The surface this binder covers belongs to a lauroyl/myristoyl acyltransferase from Actinomycetes. It is built from helices and loops, and mixes arginine-rich stretches with acidic side chains and nonpolar patches. Everything said here about structures and binding comes from computational prediction, not measurement.

Target sequence: MNDVTPSMRLRSAVPDALVPAVVGARLLAKRNKPGPLARAREEMEFLLGTVAPDRVEEAARAYVVRDVMRSEMRYHPRLICRQEVQNLASLTAARATGRGVVVSFLHHGHYEGASAALAAADRPLGIVVSPDMLGPAAPTFLKQHVRAGTSTGNQPIDAGLGGKHLGGLLARGECLAIATDVPGSSVIEFLGEKRLGSSGAARLAAATNSLVVTMHAHCESDGRLWLSLGDAVEPRDFEDAEDLLRHLVQTQEEHVLAWPEGYHQPRLRWGVPQE

Starting sequence of the 94-residue minibinder: MSISIDRIMNMSEEEFDKEVEERIEYYDDLDDLMEALFIVAIKVGDDELISKLDEFKSPEDIRRFLREALREIRNGNEEDLLDIFEEYIRRKRR

The predicted pose of the binder on its target:
């Protein structure tokens, strides 16, 4: 009833093969508007301003394109759920240990489809989501995000149930996908800048003796999306949860630098220390 | 995944105004404007407004509401936003 409007039905009815044409038409309509590019410059300056300032303008133009693509792919989840997964053996081996597994990722690439691709390549896992995304009162746009991520059998896990609940799942050997670019109070360096992040995922993994597998997003020059997994990370190899968080974020830097415009709304993912 | 509630709550007034104004000015997609509504509703702490966001069906209605909401928040009248929302919906149904 209130989940799908006539406009949403029309957008979903466009065949997947025609989505690039729809994106092209929308980009053509925007080509003389200065606002989308101005916002994209601020997002890319946030990411690249210290380590690669000369790349900001080109990345911003690509960000505008990716932003339109992202809005259309919301209605065409098959385009983001069918990604090749390289080094899948890392995840399957980690899960075979019987220990909990945290799949650590940034809001880089088309992450709701990426979770679905992992399930399709291996088997379902838990996707940790904000409580505002669940339940009958959740706004439709948030329900669409969850629908894409669960389309191949993943289970949405309510973050609002707290660390004891999530820890219990991991202690029983469950696999949970948890974003690690969530604002918090931990000061970490990311792309040459001090940012405020959350060590929550790292604390959960350490407290439950779970392995951590990083997930990295890629986009080829022809537009093909794919994923790679890092080798399993042992939390006991790190001094504390913040040290583990630093490592997890550091593993992402080269992939963000390779595809900065794929990072969705980076200003919203990180806090900025006051000075 | 979703927008961090903690990030929204910790935005300065300048950061908040800029984020919402950019979406009003620069985005044409219903979902991006719905996200701006969500940011406003979280910032003012109005759970009833959050539950009613899907009642907006038009980007232009969302823009109009957001412009008025920002004006009222700047004037210290953020507790009136639910009433303003209900009036917009009432007018639309006539």
């Amino acid at each position: 009833m209130n989940d799908v409007t006539p406009s949403m039905r029309l957008r979903s009815a466009v065949p997947d093969a025609l989505v690039p044409a729809v994106v092209g038409a929308r980009l053509l309509a925007k080509r003389n508007k200065p606002g989308p590019l101005a916002r994209a410059r601020e997002e890319m300056e946030f990411l690249l301003g210290t380590v690669a300032p000369d790349r900001v303008e080109e990345a911003a133009r690509a960000y505008v394109v990716r932003d339109v693509m992202r809005s259309e792919m919301r209605y065409h989840p098959r385009l983001i759920c069918r990604q090749e997964v390289q080094n899948l053996a890392s995840l399957t081996a980690a899960r075979a240990t019987g220990r909990g597994v945290v799949v650590s990722f940034l809001h880089h690439g088309h992450y709701e489809g990426a979770s679905a691709a992992l399930a399709a390549a291996d088997r379902p896992l838990g996707i940790v989501v904000s409580p505002d995304m669940l339940g009958p009162a959740a706004p439709t746009f948030l329900k669409q995000h969850v629908r894409a991520g669960t389309s191949t059998g993943n289970q949405p896990i309510d973050a609002g149930l707290g660390g004891k609940h999530l820890g219990g799942l991991l202690a029983r050997g469950e696999c949970l996908a948890i974003a690690t670019d969530v604002p918090g109070s931990s000061v970490i360096e990311f792309l040459g800048e001090k940012r405020l992040g959350s060590s929550g995922a790292a604390r959960l993994a350490a407290a439950t003796n779970s392995l951590v597998v990083t997930m990295h997003a890629h986009c080829e020059s022809d537009g093909r999306l794919w994923l790679s997994l890092g080798d399993a990370v042992e939390p006991r190899d790190f001094e504390d949860a913040e040290d583990l968080l630093r490592h997890l974020v550091q593993t992402q830097e080269e992939h963000v630098l390779a595809w900065p415009e794929g990072y969705h709304q980076p200003r919203l993912r990180w806090g900025v220390p006051q000075e | 995944m979703s927008i961090s509630i903690d990030r929204i709550m910790n935005m300065s007034e300048e950061e908040f105004d800029k984020e919402v104004e950019e979406r009003i000015e620069y985005y044409d997609d219903l979902d991006d404007l719905m996200e701006a509504l969500f940011i406003v509703a979280i910032k003012v702490g109005d759970d009833e407004l959050i539950s009613k966001l899907d009642e907006f069906k038009s980007p232009e209605d969302i823009r109009r509401f957001l412009r008025e909401a920002l004006r009222e928040i700047r004037n210290g009248n953020e507790e009136d936003l639910l009433d303003i929302f209900e009036e917009y919906i009432r007018r639309k149904r006539r």

Each design mutates the binder and is compared with the reference, the best design so far.

Design 1. What consequence do Met1Gly and Met34His together have for predicted binding?

Result: Binding is predicted to strengthen, and this design becomes the reference. Met1, at the binder's N-terminus, rests against target His107 and Val129; Gly1 instead makes a backbone hydrogen bond to target Tyr111. In helix 3, His34 lies against target Phe141 just as Met34 does. Binder Asp31 also gains a salt bridge to target Arg11. A flexible glycine may let the backbone settle better, but this comparison cannot credit either mutation alone.

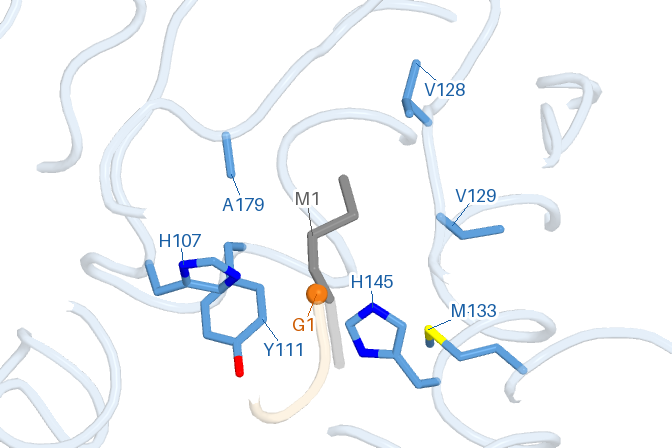
Met1Gly near target His107, Tyr111 and Val129, with the old side chain in gray, the new in orange and target residues in blue. Here and below, any dashes link polar atoms that lie close in one sampled model; the text counts only contacts that most of the models share.

Design 2. What is the expected binding outcome of Tyr26Leu with Asp31Leu?

Result: Probably greatly diminished binding, so the reference stays. Tyr26, in helix 2, lies against target Gly35 and Arg39. Asp31, in helix 3, pairs with target Arg11, hydrogen-bonds to Tyr75 and touches Phe141. The mutant cannot be placed reliably on the target. Leucine can make neither of the aspartate's polar bonds, a plausible cause, though either mutation could contribute.

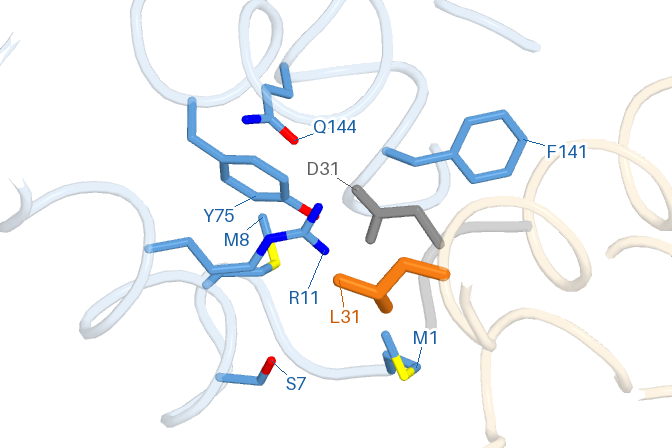
Asp31Leu with target Arg11, Tyr75 and Phe141.

Design 3. Would Glu19Thr with Tyr27Phe be a predicted gain or loss for binding?

Result: A large predicted loss, and neither is kept. Glu19, in helix 2, forms a salt bridge with target Arg39 and touches Leu268, while Tyr27, in the following loop, hydrogen-bonds to the same arginine. No dependable complex emerges for the mutant. Threonine lacks the charge and phenylalanine the hydroxyl, so Arg39 probably loses both partners; their separate importance is unknown.

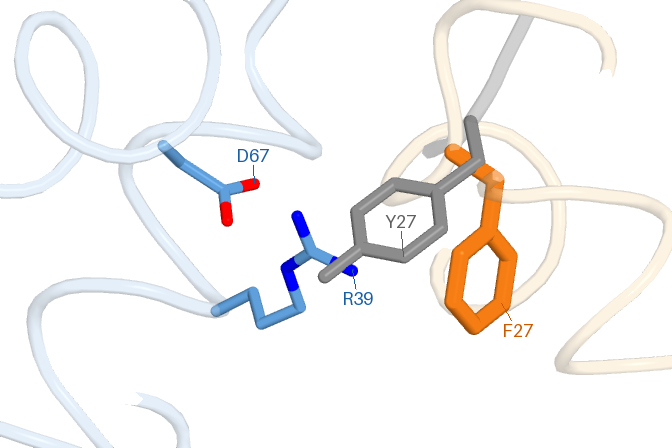
Tyr27Phe with target Arg39 and Asp67.

Design 4. In which direction does Ile3Val push predicted binding?

Result: Upward, giving a new reference. In the N-terminal loop, both side chains nestle against target Leu268. Elsewhere, binder Arg23 gains a hydrogen bond to target Gln265 and binder Lys57 meets target Thr5, while the salt bridge from Asp31 to target Arg11 disappears. The smaller valine may allow a subtle reseating, but its own contact does not explain the improvement.

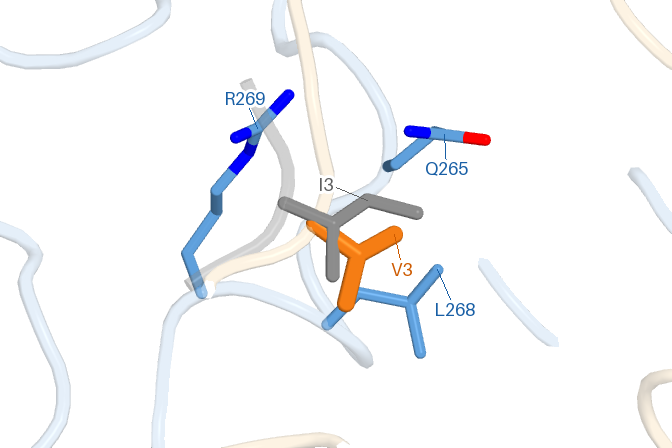
Ile3Val with target Gln265, Leu268 and Arg269.

Design 5. What consequence does Asp31Met have for modelled binding?

Result: Modelled binding becomes much weaker, and Asp31 stays. In this reference, the aspartate forms a salt bridge with target Arg74 and a hydrogen bond with Tyr75. Methionine makes only packing contacts, with target Met8, Arg74 and Phe141. The binder shifts, losing its hydrogen bonds to target Tyr111 and Gln265. Nonpolar contact appears to be a poor substitute for a carboxylate here, consistent with the leucine in design 2.

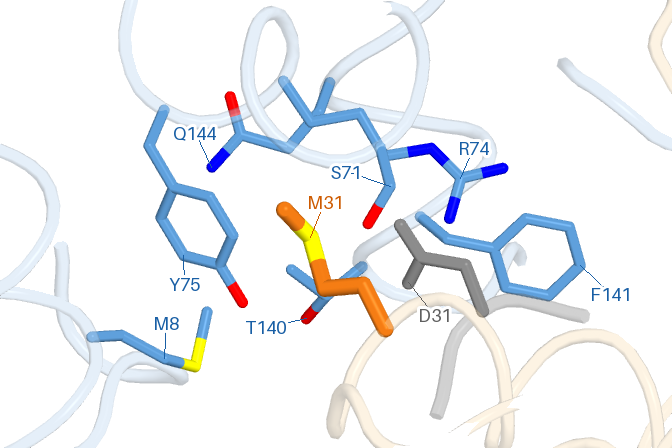
Asp31Met with target Met8, Arg74, Tyr75 and Phe141.

Design 6. What is the expected binding outcome of Phe38Ala?

Result: Probably far poorer binding, so the mutation is dropped. Phe38 extends from helix 3 onto target Asp132, Phe141 and Leu142. With alanine, the binder's position becomes uncertain. A methyl group cannot cover what an aromatic ring does, which suggests that this largely hydrophobic patch is an anchor.

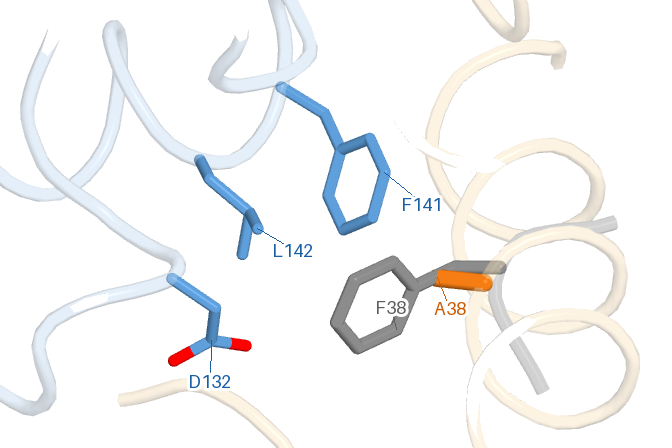
Phe38Ala with target Asp132, Phe141 and Leu142.

Design 7. Would Gly1Met be a gain or a loss for computed binding?

Result: A loss in computed binding, and Gly1 stays. Methionine touches target Phe105, His107 and Tyr111 but gives up the backbone hydrogen bond to Tyr111. The binder's contacts with target Gln265 and Thr5 also go, although Asp32 gains a salt bridge to target Arg74. This reversal isolates position 1 and supports glycine, perhaps because a bulky terminus disturbs the wider fit. The contribution of His34 remains unknown.

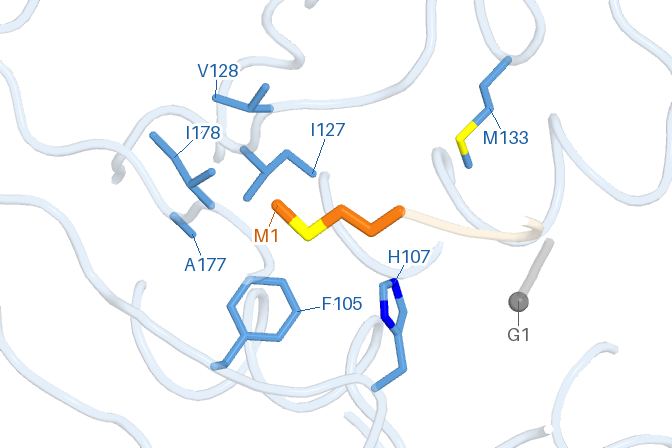
Gly1Met near target Phe105, His107 and Met133, with the old binder laid onto the new pose.

Design 8. In which direction does Asp28Thr push predicted binding?

Result: Sharply downward, so the reference is unchanged. Asp28, in the loop between helices 2 and 3, forms a salt bridge with target Lys30. The threonine mutant has no trustworthy docking position. Losing a negative charge beside a basic surface is a likely reason, although a branched side chain could also alter the loop.

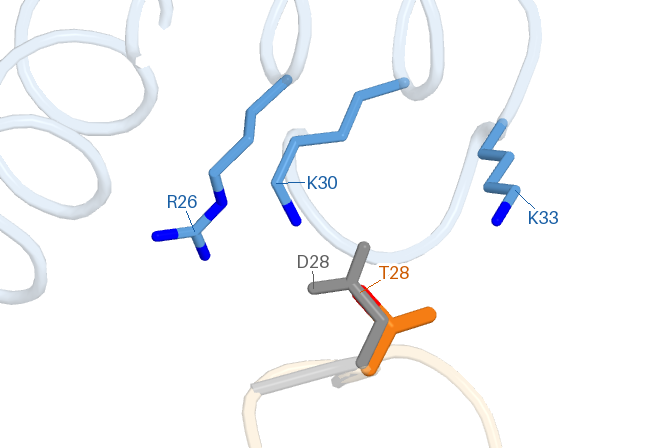
Asp28Thr with target Arg26, Lys30 and Lys33, the variant laid onto the earlier design's pose.

Design 9. What consequence does Lys18Phe have for predicted binding?

Result: Binding is predicted to become far weaker, and Lys18 is retained. This helix 2 lysine pairs with target Glu42 but also lies near the like charge of Arg267. With phenylalanine, the prediction does not settle on a credible complex. Any relief from repulsion seems outweighed by losing the salt bridge and placing a nonpolar ring among charges.

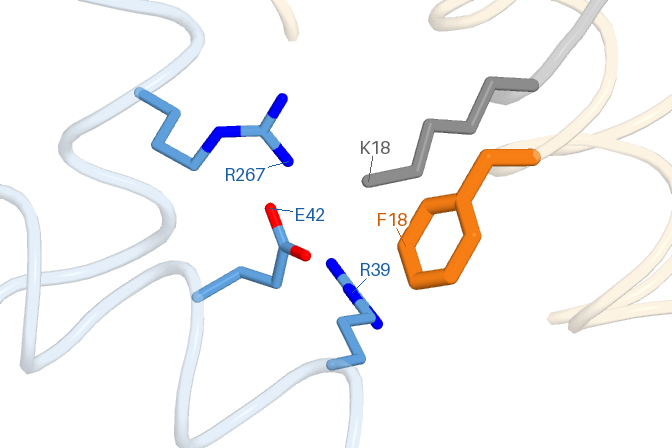
Lys18Phe with target Arg39, Glu42 and Arg267.

Design 10. What is the expected binding outcome of Arg23Tyr?

Result: Probably severely diminished binding, so Arg23 stays. From helix 2, it hydrogen-bonds to target Gln265 despite the nearby positive charge of Arg39. Tyrosine only grazes target Arg39 and Glu42. The binder moves, and although it picks up contacts elsewhere, its first three residues lose their hold on target Tyr111, Arg269 and Leu268. The arginine's long polar reach may help keep the binder aligned.

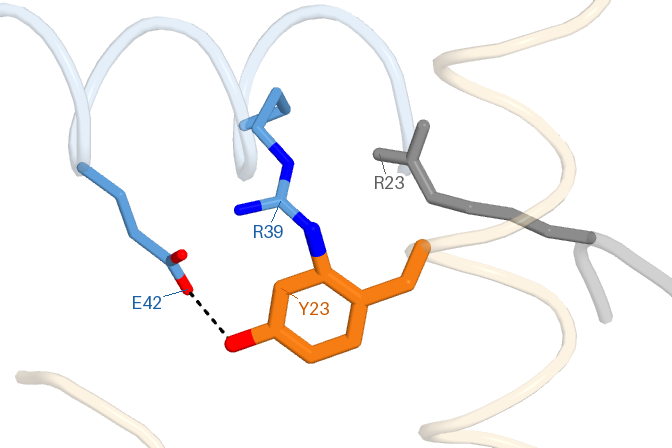
Arg23Tyr with target Arg39 and Glu42, the old binder laid onto the new pose.

Design 11. Would Tyr26Val be a predicted gain or loss for binding?

Result: A predicted gain, and this design becomes the reference. Tyr26 touches only target Gly35 in the preceding reference, whereas valine fits against Gly35, Pro36 and Arg39. Next door, binder Tyr27 gains packing and a hydrogen bond with target Asp67. A compact side chain may sit more snugly against this target helix. Leu26 in design 2 does not contradict that idea, since it comes with the loss of Asp31.

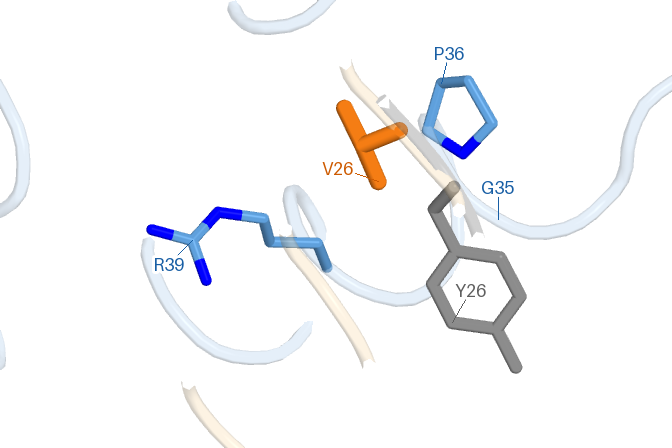
Tyr26Val with target Gly35, Pro36 and Arg39.

Design 12. In which direction do Tyr27Glu and Asp31Met together push modelled binding?

Result: Steeply downward, and neither is carried forward. Tyr27 now hydrogen-bonds to and rests on target Asp67. Asp31 hydrogen-bonds to target Tyr75 and lies against Arg74 and Phe141. The double mutant yields no reliable arrangement. Glutamate could repel Asp67, and methionine cannot replace the carboxylate, but this design does not separate those effects.

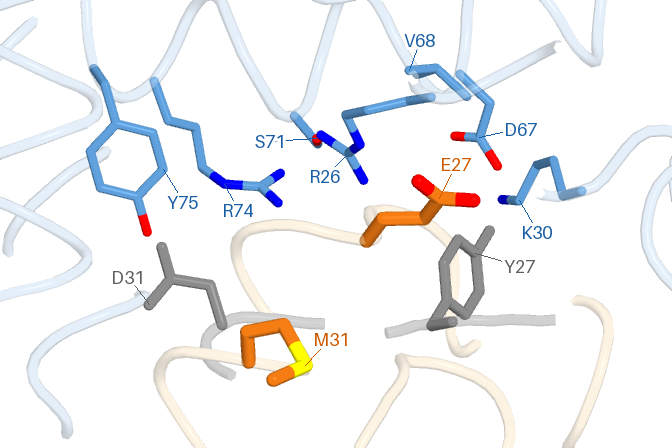
Tyr27Glu and Asp31Met with target Asp67, Arg74 and Tyr75, the variant laid onto the earlier design's pose.

Design 13. What consequence does Asp31Met alone have for predicted binding, now that Val26 is present?

Result: Predicted binding becomes much weaker, and the reference stands. The mutation removes the group that hydrogen-bonds to target Tyr75 beside Arg74, and the binder can no longer be positioned with confidence. This site appears to need a small, polar, probably acidic residue. Because Met31 alone is so damaging, design 12 says little about Glu27.

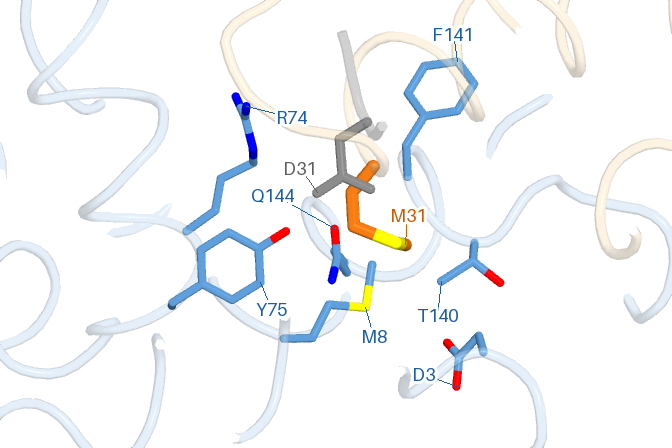
Asp31Met with target Arg74, Tyr75 and Phe141, the variant laid onto the earlier design's pose.

Design 14. What is the expected binding outcome of Ser51Ala?

Result: Probably greatly reduced binding, so Ser51 stays. This helix 4 serine only brushes target Ala137, yet the alanine mutant gives no convincing complex. The contacts do not explain so large an effect from removing a hydroxyl.

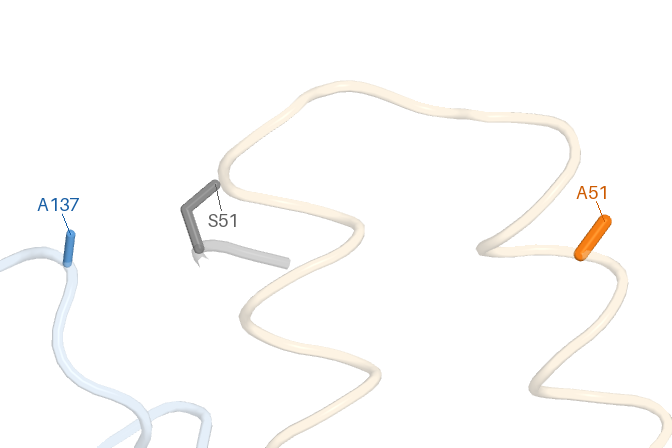
Ser51Ala with target Ala137, the variant laid onto the earlier design's pose.

Design 15. Would Leu53Ile be a predicted gain or loss for binding?

Result: Neither; predicted binding is about the same, and the reference keeps Leu53. From helix 4, both side chains rest on target Pro139. They match in size and hydrophobicity, and this contact seems indifferent to their branching.

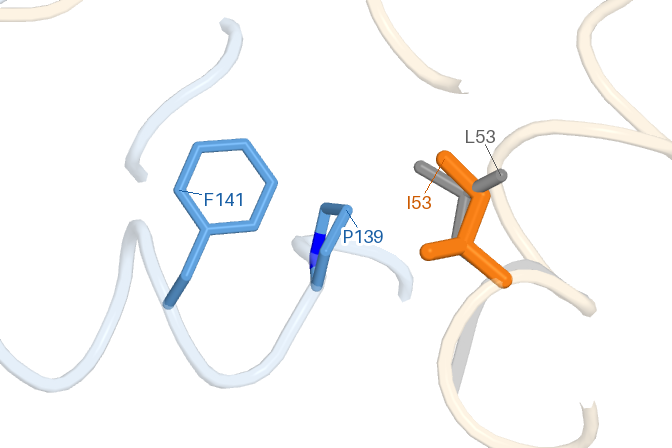
Leu53Ile with target Pro139 and Phe141.

The best design overall is design 11, which carries Met1Gly, Ile3Val, Tyr26Val and Met34His. It is predicted to bind far better than the starting design, with a confidently modelled interface.

Its sequence: GSVSIDRIMNMSEEEFDKEVEERIEVYDDLDDLHEALFIVAIKVGDDELISKLDEFKSPEDIRRFLREALREIRNGNEEDLLDIFEEYIRRKRR

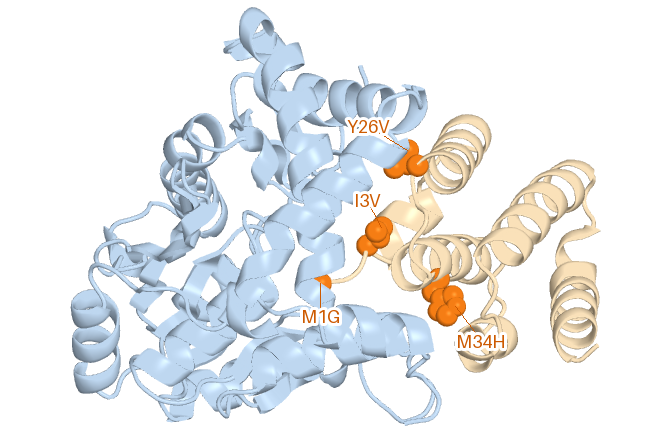
The whole final complex, with the target in pale blue, the binder in pale orange and side chains that differ from the start as orange spheres.

For this target, the predictions favor a hydrophobic anchor supported by well-placed polar groups. Binder Phe38 supplies the large ring over target Phe141 and Leu142, and Asp31 the small carboxylate beside target Arg74 and Tyr75. Asp28 is favored facing the basic surface around target Lys30, although that salt bridge is absent from the final model. Helix 2 needs long, charged side chains: Lys18 for target Glu42 and Arg23 for target Gln265. Binder Glu19 and Glu22 pair with target Arg39 and Arg267, and Tyr27 bonds to target Asp67, but none of these three is tested alone.

Elsewhere the predictions favor compact residues: glycine at binder position 1, valine at 3 against target Leu268, and valine at 26 against target Gly35 and Pro36. Either leucine or isoleucine serves at 53. They argue against nonpolar replacements for Asp31, aromatic rings at 18 or 23, removing the charge at 28, shrinking Phe38 to alanine and, for reasons that remain unclear, replacing Ser51 with alanine.